User: A phenylalanine sits among the strands of this site on the Micrococcales ATP synthase epsilon chain. What does an antibody Fv need there?

Target: MSTLQVELVAADRKVWEGPANQVSARSIDGDLGILPGHQPILAVLVQGEVRIHHDGTVGTAVIDNGFLSVNKDVVTIVAEDVDASKLGA

Starting design: VH: QVQLVQSGAEVKKPGASVKVSCKASGYTSRYYLINWVRQAPRQGLEWMGMIINKYPFIRYAQKFKDRVTMTRDTSTSTVYMELSSLRSEDTAVYYCARQDLEGDYTYAPQYWGQGTLVTVSS VL: DIVMTQTPLSLSVTPGQPASISCRSSESLLNSNGDNFLYWYLHKPGQPPQLLIYLASNRASGVPDRFSGSGSGTDFTLKISRVEAEDVGVYYCMQGYEITYTFGGGTKVEIK

Folding the sequences together gives this model.
């Protein structure tokens, strides 16, 4: 599989989902760039942008803080507050 | 000073369900995972799944995914594991184990509950 | 899923002698940062499991220095330099590389 399957969840609802070529985020341990085939990770995210590369564009969501997991090309991003106005909706 | 206190032992009949609770106290981390691990008599440790304390992130072991449900009550810092369609092979001690996402023990459970014996007998 | 294989299944050790336990994973546990996501637990009778070693070679807090872990990639070893009576129990390796964790089958250590 040459794409990520991305799921962005805010509090109690799914804000966005879909295939992506890349996800970028800022963790407490530094910046993350996730591509297909990425090793599994669990990471605490700090306040900042989550960037999702899909369909030849880059969508942006702004989060307060959150959590990211990657496993077998599935990327799950969970945050309390998400501003997804620029995520290509 | 992290403490995990589990609900008491249970006796169930085959086909029933059991719901075990795990209450966390004495912690300062904002995010942590609660893992569920069981040990049947004369068997090894078997990981069942994990749940984050504050967000809808849940992962189940493939073996249990059709029978296990993990839920949380953030107001009481309590996590629940429910196992349905019980069989005699599900007789085991069930442990909850806390895994902090920061510090020296990243990606591994360090704090364990006392265990809950579930006995499934006809 | 990553399969964890431990050997031996059991050890009977004269007090004060060394013990060595092997753990092999079906896939590499080494990440791009150079960390090996391999953990060792001791499960003593009547107690919950206790973390001994994290990230292949680091002793958890309060673990005596007679315990040491080594290895990388797919092959890992736990050594006890001098086995004591309190070390009796079943030792498990666990991979934390996949989010769906798995334990090895366990190695029972007892005093002869």
């Amino acid at each position: 599989m040459s794409t990520l399957q991305v799921e962005l969840v805010a509090a109690d609802r799914k804000v966005w989902e879909g295939p992506a070529n890349q996800v970028s985020a800022r963790s407490i341990d530094g910046d993350l760039g996730i591509l297909p085939g990425h090793q599994p990770i669990l990471a605490v995210l700090v306040q900042g942008e989550v960037r999702i590369h899909h369909d030849g564009t880059v969508g942006t969501a702004v989060i307060d803080n959150g959590f990211l997991s990657v496993n077998k090309d599935v990327v799950t991003i969970v945050a309390e507050d998400v501003d997804a106005s620029k995520l290509g909706a | 000073q992290v403490q995990l206190v589990q609900s008491g032992a249970e006796v169930k009949k085959p086909g029933a369900s059991v719901k075990v609770s795990c209450k966390a106290s004495g912690y300062t981390s904002r995010y942590y995972l609660i893992n569920w691990v069981r040990q049947a008599p004369r068997q090894g440790l078997e990981w069942m799944g994990m749940i984050i304390n504050k967000y809808p992130f849940i992962r189940y072991a493939q073996k249990f995914k059709d029978r296990v449900t993990m839920t949380r009550d953030t107001s009481t810092s309590t996590v629940y594991m429910e196992l349905s369609s019980l069989r005699s092979e599900d007789t085991a001690v069930y442990y909850c184990a806390r895994q902090d996402l920061e510090g020296d023990y990243t990606y591994a459970p360090q704090y364990w509950g006392q265990g809950t014996l579930v006995t499934v007998s006809s | 899923d990553i399969v964890m294989t431990q050997t031996p299944l059991s050890l009977s050790v004269t007090p004060g002698q060394p013990a060595s336990i092997s753990c092999r994973s079906s896939e590499s546990l080494l990440n791009s940062n150079g960390d090996n996501f391999l953990y060792w637990y001791l499960h003593k009778p009547g107690q919950p499991p206790q973390l001994l070693i994290y990230l292949a070679s680091n002793r958890a807090s309060g673990v005596p220095d007679r315990f040491s872990g080594s290895g990388s990639g797919t092959d890992f070893t736990l050594k006890i330099s001098r086995v004591e009576a309190e070390d009796v129990g079943v030792y498990y390796c666990m991979q934390g590389y996949e989010i769906t964790y798995t334990f090895g089958g366990g190695t029972k250590v007892e005093i002869k």

Advisor: Every structure and binding outcome here is computed, not measured. Binder residues carry HC (heavy chain) or LC (light chain) and are numbered sequentially along each chain; unprefixed residues are the target's. Initially, HC Ile52, HC Phe57 and HC Leu101 surround Phe67, while the LC reaches Gln39, Pro40 and Lys72.

User: Does HC L33I+Y55I+R59N weaken or strengthen binding?

Advisor: It weakens predicted binding. Previously, HC Leu33 touched Leu42, while HC Tyr55 and HC Arg59, in CDR-H2, hydrogen-bonded to Asn65 and Thr76. No reliable pose shows what replaces these contacts.

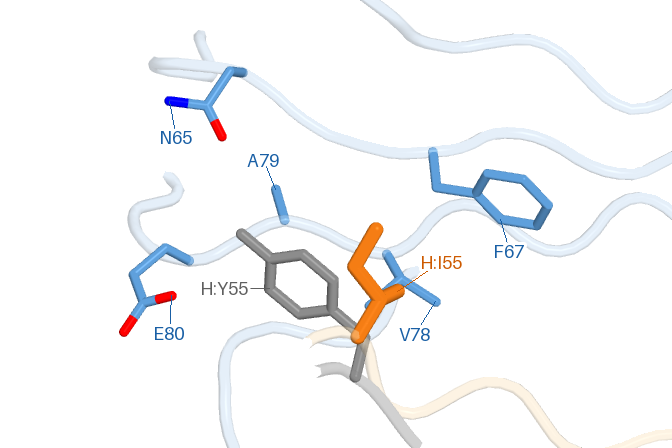
HC Y55I overlaid on the earlier pose, old side chain gray and new orange, with target Asn65 and Val78 in blue. Throughout, dashed lines are the polar contacts of just the one model drawn; some don't hold up in repeat predictions, and the text doesn't count them.

User: How does HC Y31R+Y55P + LC N31P fare against the running best?

Advisor: Far worse, as modelled, with no dependable pose. The tyrosines lay against Val44 and Val78, and LC Asn31 against Gln39. Two prolines may also distort the loops.

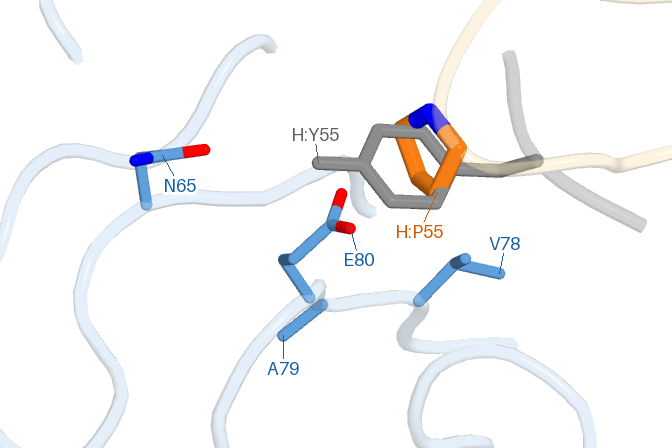
HC Y55P overlaid on the earlier pose, near Val78 and Glu80.

User: I need something at least as good as the running best. Does HC Y55V+R59N + LC N31S qualify?

Advisor: No, it is predicted to fall short. Side chains that reached Asn65, Thr76 and Gate-side residue Gln39 all shrink, but the pose is too uncertain to explain the loss.

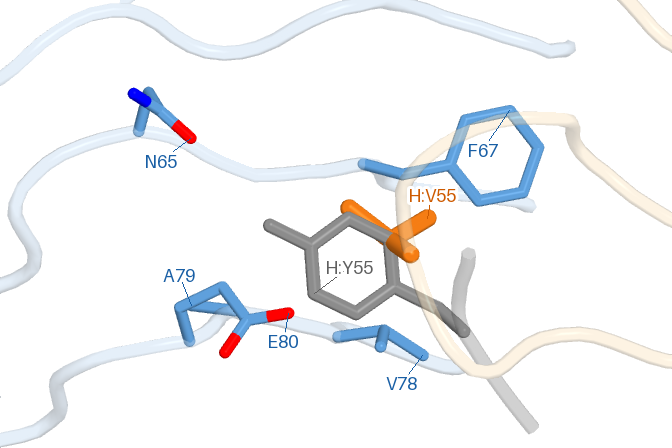
HC Y55V near Asn65 and Val78.

User: Does HC R30N+P56V + LC I99H weaken or strengthen binding?

Advisor: Computed binding weakens. HC Arg30 had no steady partner, HC Pro56 touched Val78, and LC Ile99 touched Leu42 and Asn71. Nonpolar packing may suffer, though the new pose is unresolved.

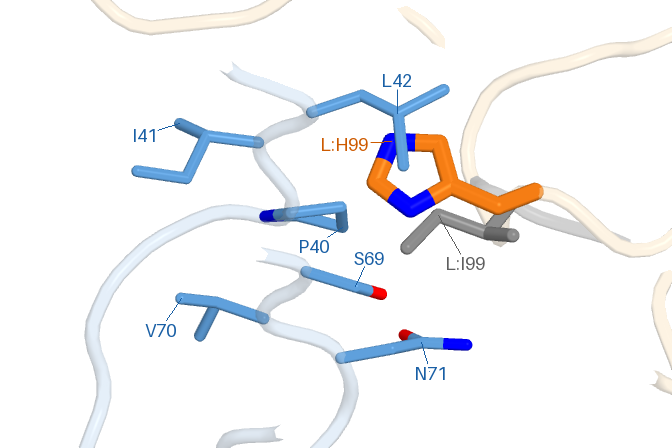
LC I99H near Leu42 and Asn71.

User: How does HC Y55R+F57I+Y107M fare?

Advisor: Worse, in the prediction, and without a trustworthy pose. It removes aromatic rings that lay against Val78, Phe67 and Leu42, and methionine cannot replicate HC Tyr107's hydrogen bond to the Leu42 backbone.

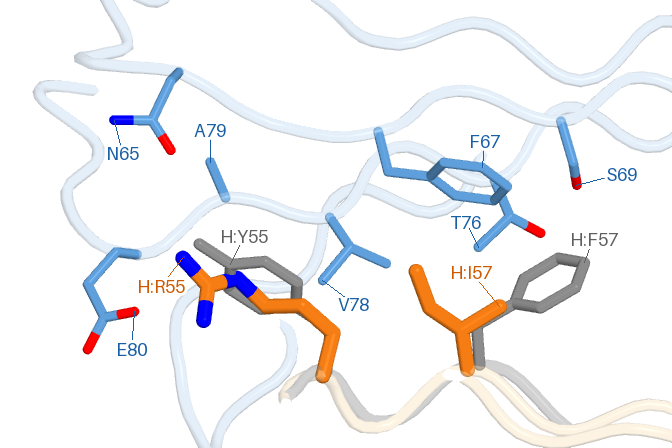
HC Y55R+F57I overlaid on the earlier pose, near Phe67 and Val78.

User: Does HC I52L alone clear the bar?

Advisor: Yes, its predicted binding is far better, making it the running best. Both isomers contact Phe67 from CDR-H2, but leucine branches farther from the backbone and may fit the ring better. HC Arg30 gains contact with Asn65 and HC Tyr31 with Gly66, while HC Phe57 leaves Leu42.

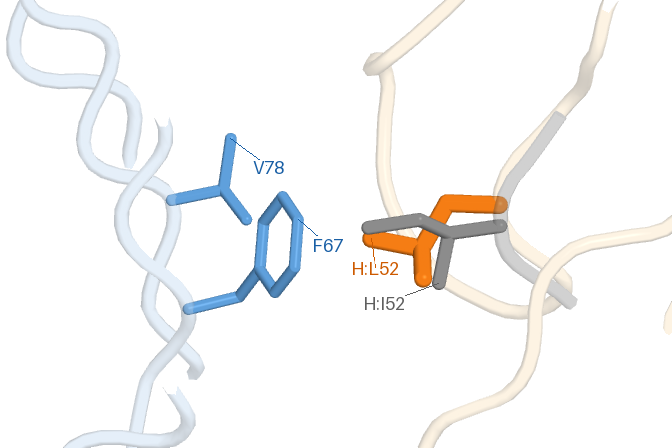
HC I52L beside Phe67 and Val78.

User: Does adding HC L52V+Y55V + LC Y97R weaken or strengthen binding?

Advisor: It greatly weakens modelled binding, leaving no reliable pose. The valines may be too short for the former packing on Phe67 and Val78, and a charge replaces the ring against Pro40.

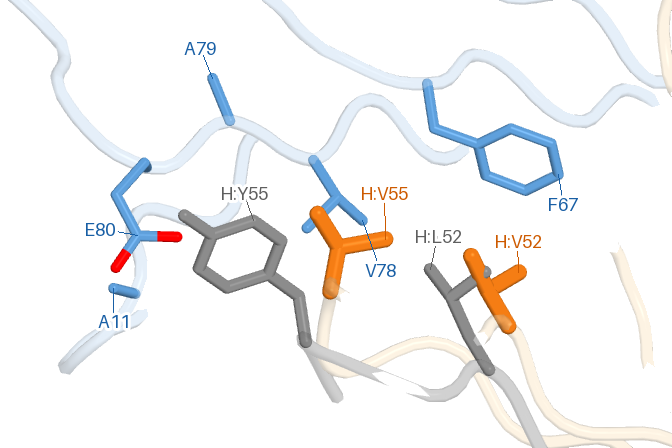
HC L52V+Y55V near Phe67 and Val78.

User: How does HC E102I + LC S32N+I99W fare?

Advisor: Far worse, and in a different predicted pose. HC position 102 moves from Ile28 to Phe67 and Glu80, and LC position 32 from Gln39 to Asp29. LC Trp99 meets Leu42 and Val44, where isoleucine covered Pro40 through Leu42. Its bulk might force the shift, but no substitution is isolated.

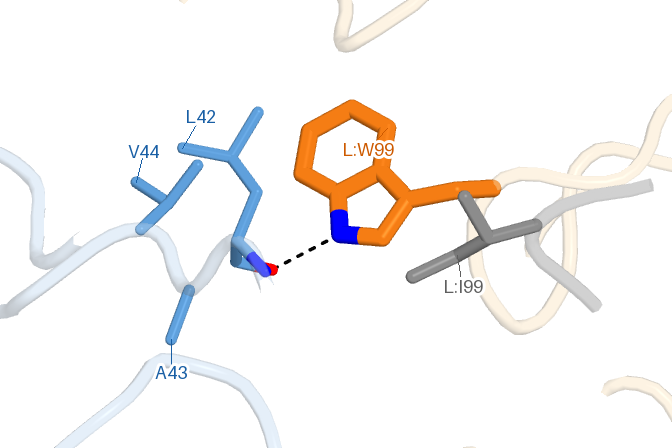
LC I99W near Leu42 and Val44, with the old binder overlaid on the new pose.

User: Is HC R30T + LC N31D+S32G at least as good as the running best?

Advisor: Yes, it is predicted to match it, but is not carried forward. HC Thr30 loses arginine's Asn65 hydrogen bond and Glu80 salt bridge, suggesting these are dispensable. LC Asp31 still grazes Gln39, and LC Gly32 keeps the backbone hydrogen bond to it.

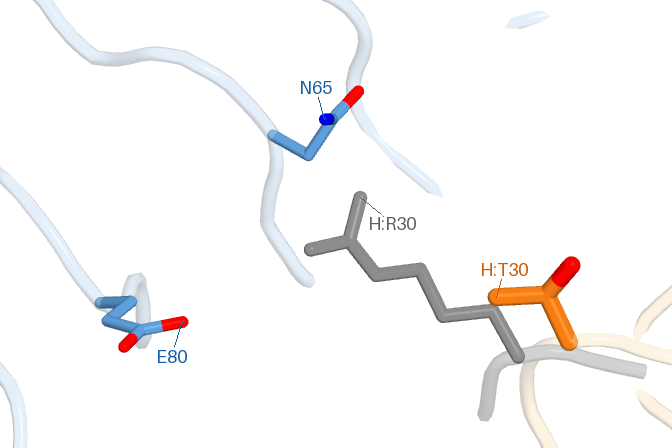
HC R30T near Asn65 and Glu80.

User: Does HC L33V+Y55L + LC N31H weaken or strengthen binding?

Advisor: It greatly strengthens predicted binding and becomes the running best. HC Leu55 gives up tyrosine's Ala11 contact and Glu80 hydrogen bond, keeps packing along Val78 to Glu80, and adds Gly66, so shape may matter more than polarity there. LC His31 settles against Gln39 and Ile41, while HC Val33 loses a faint Leu42 contact. The credit cannot be divided from this candidate alone.

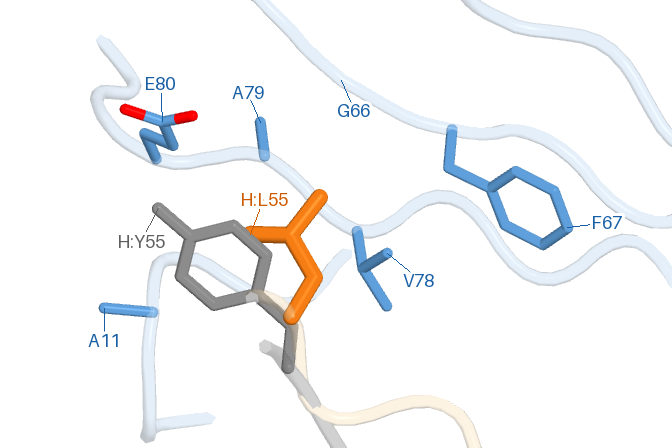
HC Y55L beside Gly66, Val78 and Glu80.

User: How does HC F57Y fare?

Advisor: About equally, as computed, so phenylalanine stays. Either ring covers Phe67, Ser69 and Thr76. The hydroxyl adds a hydrogen bond to Ser69, perhaps only repaying the cost of shedding water.

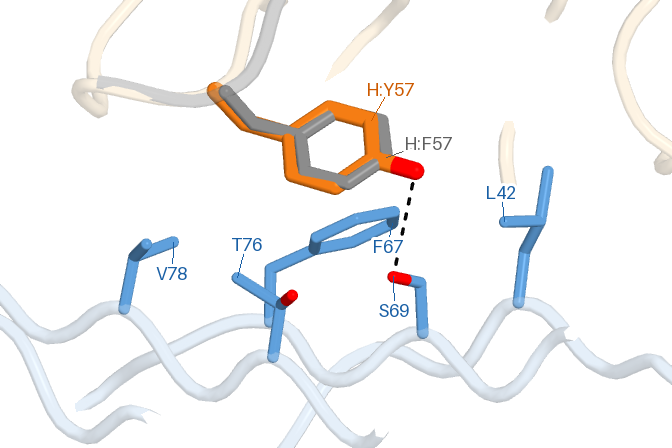
HC F57Y beside Phe67, Ser69 and Thr76.

User: Does LC H31N clear the bar?

Advisor: Yes, it matches in the prediction, leaving the running best unchanged. In CDR-L1, asparagine only brushes Gln39 and drops Ile41. Histidine's packing thus seems unimportant, pointing to the HC substitutions for the preceding gain.

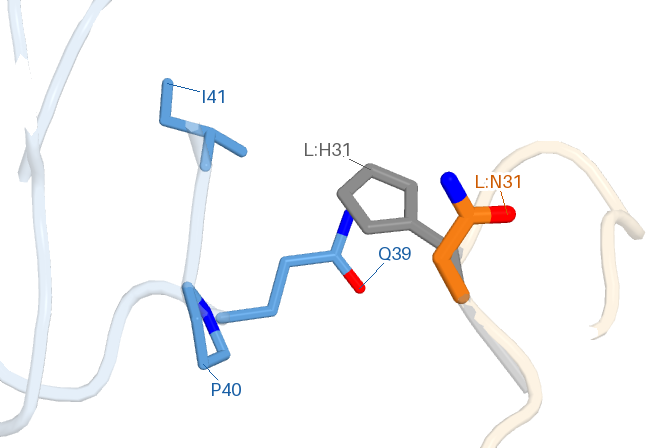
LC H31N near Gln39 and Ile41.

User: Does LC I99T weaken or strengthen binding?

Advisor: It is expected to weaken it. This CDR-L3 position trades its backbone hydrogen bond to Asn71 for contact with Leu42, and HC Phe57 loses Thr76. The smaller, polar side chain may seat the loop differently.

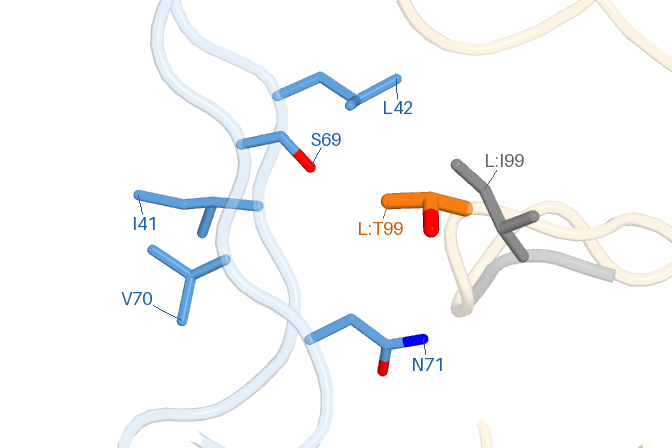
LC I99T near Leu42 and Asn71.

User: How does HC S29F+V33L + LC H31N fare?

Advisor: Better, as modelled, and it becomes the running best. HC position 29 has no steady partner before or after, HC Leu33 regains a light touch on Leu42, and LC Asn31 loses Ile41. HC Tyr31 gains a hydrogen bond to the Asn65 backbone, so CDR-H1 may be better arranged, though the substituted residues' own contacts don't explain the gain.

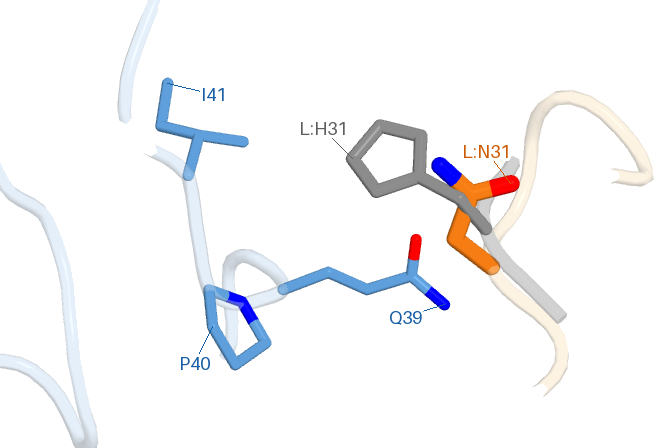
LC H31N beside Gln39, Pro40 and Ile41.

User: Does HC F57Y+L101W + LC Y97A at least match that?

Advisor: No, it is predicted to fall far short. HC Tyr57 again bonds to Ser69 and was neutral earlier, so suspicion falls elsewhere. In CDR-H3, HC Trp101 adds Leu42 to leucine's Val44 and Phe67 contacts but may crowd them, while LC Ala97 scarcely reaches Pro40, where tyrosine rested.

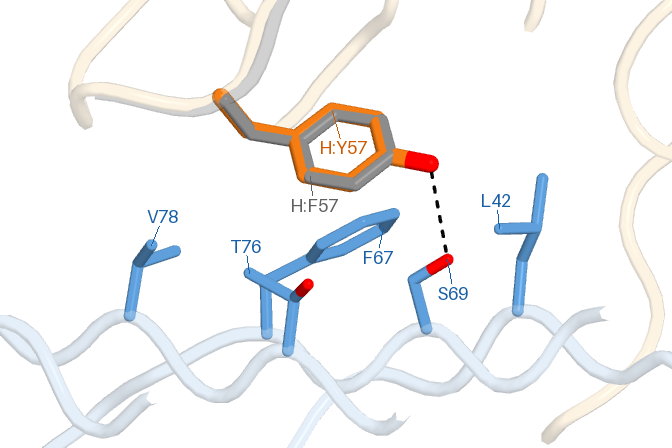
HC F57Y near Phe67, Ser69 and Val78.

User: Does HC L55V weaken or strengthen binding?

Advisor: It weakens computed binding, so leucine stays. Valine keeps Val78 and Glu80 but loses Gly66 and Ala79, probably because it is too short to span the patch.

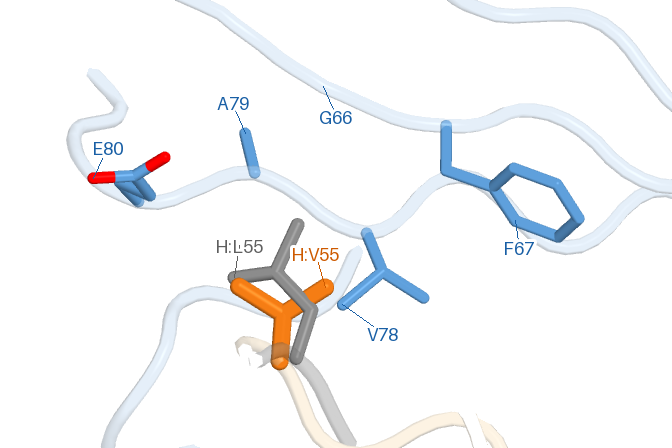
HC L55V near Gly66, Val78 and Ala79.

User: Which candidate ranks highest overall?

Advisor: The one differing from the start by HC S29F+I52L+Y55L, with far better predicted binding and a confidently modelled interface.

Final design: VH: QVQLVQSGAEVKKPGASVKVSCKASGYTFRYYLINWVRQAPRQGLEWMGMILNKLPFIRYAQKFKDRVTMTRDTSTSTVYMELSSLRSEDTAVYYCARQDLEGDYTYAPQYWGQGTLVTVSS VL: DIVMTQTPLSLSVTPGQPASISCRSSESLLNSNGDNFLYWYLHKPGQPPQLLIYLASNRASGVPDRFSGSGSGTDFTLKISRVEAEDVGVYYCMQGYEITYTFGGGTKVEIK

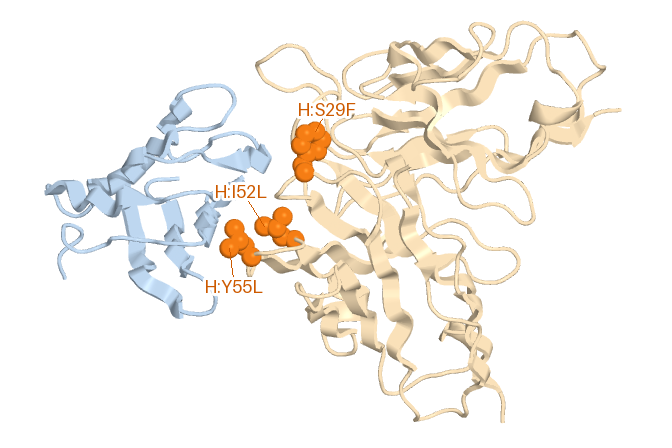
The final complex, target pale blue and binder pale orange, with side chains that differ from the start as orange spheres.

User: What does this target want from a binder?

Advisor: The predictions favor closely fitted nonpolar side chains over Phe67 and Val78: leucine at HC positions 52 and 55, with either phenylalanine or tyrosine at HC position 57. The best candidate also keeps HC Pro56 on Val78, HC Leu101 against Val44 and Phe67, and LC Tyr97 on Pro40, although none is varied alone. At LC position 99, isoleucine is favored over threonine.

Around that core, HC Tyr31 bonds to Asn65 and Glu80, HC Arg59 to Thr76, and LC Glu98 pairs with Lys72, while HC position 30 and LC position 31 seem more tolerant. The predictions argue against beta-branched residues at HC positions 52 and 55 and, less certainly, against new loop prolines or tryptophan at HC position 101 or LC position 99.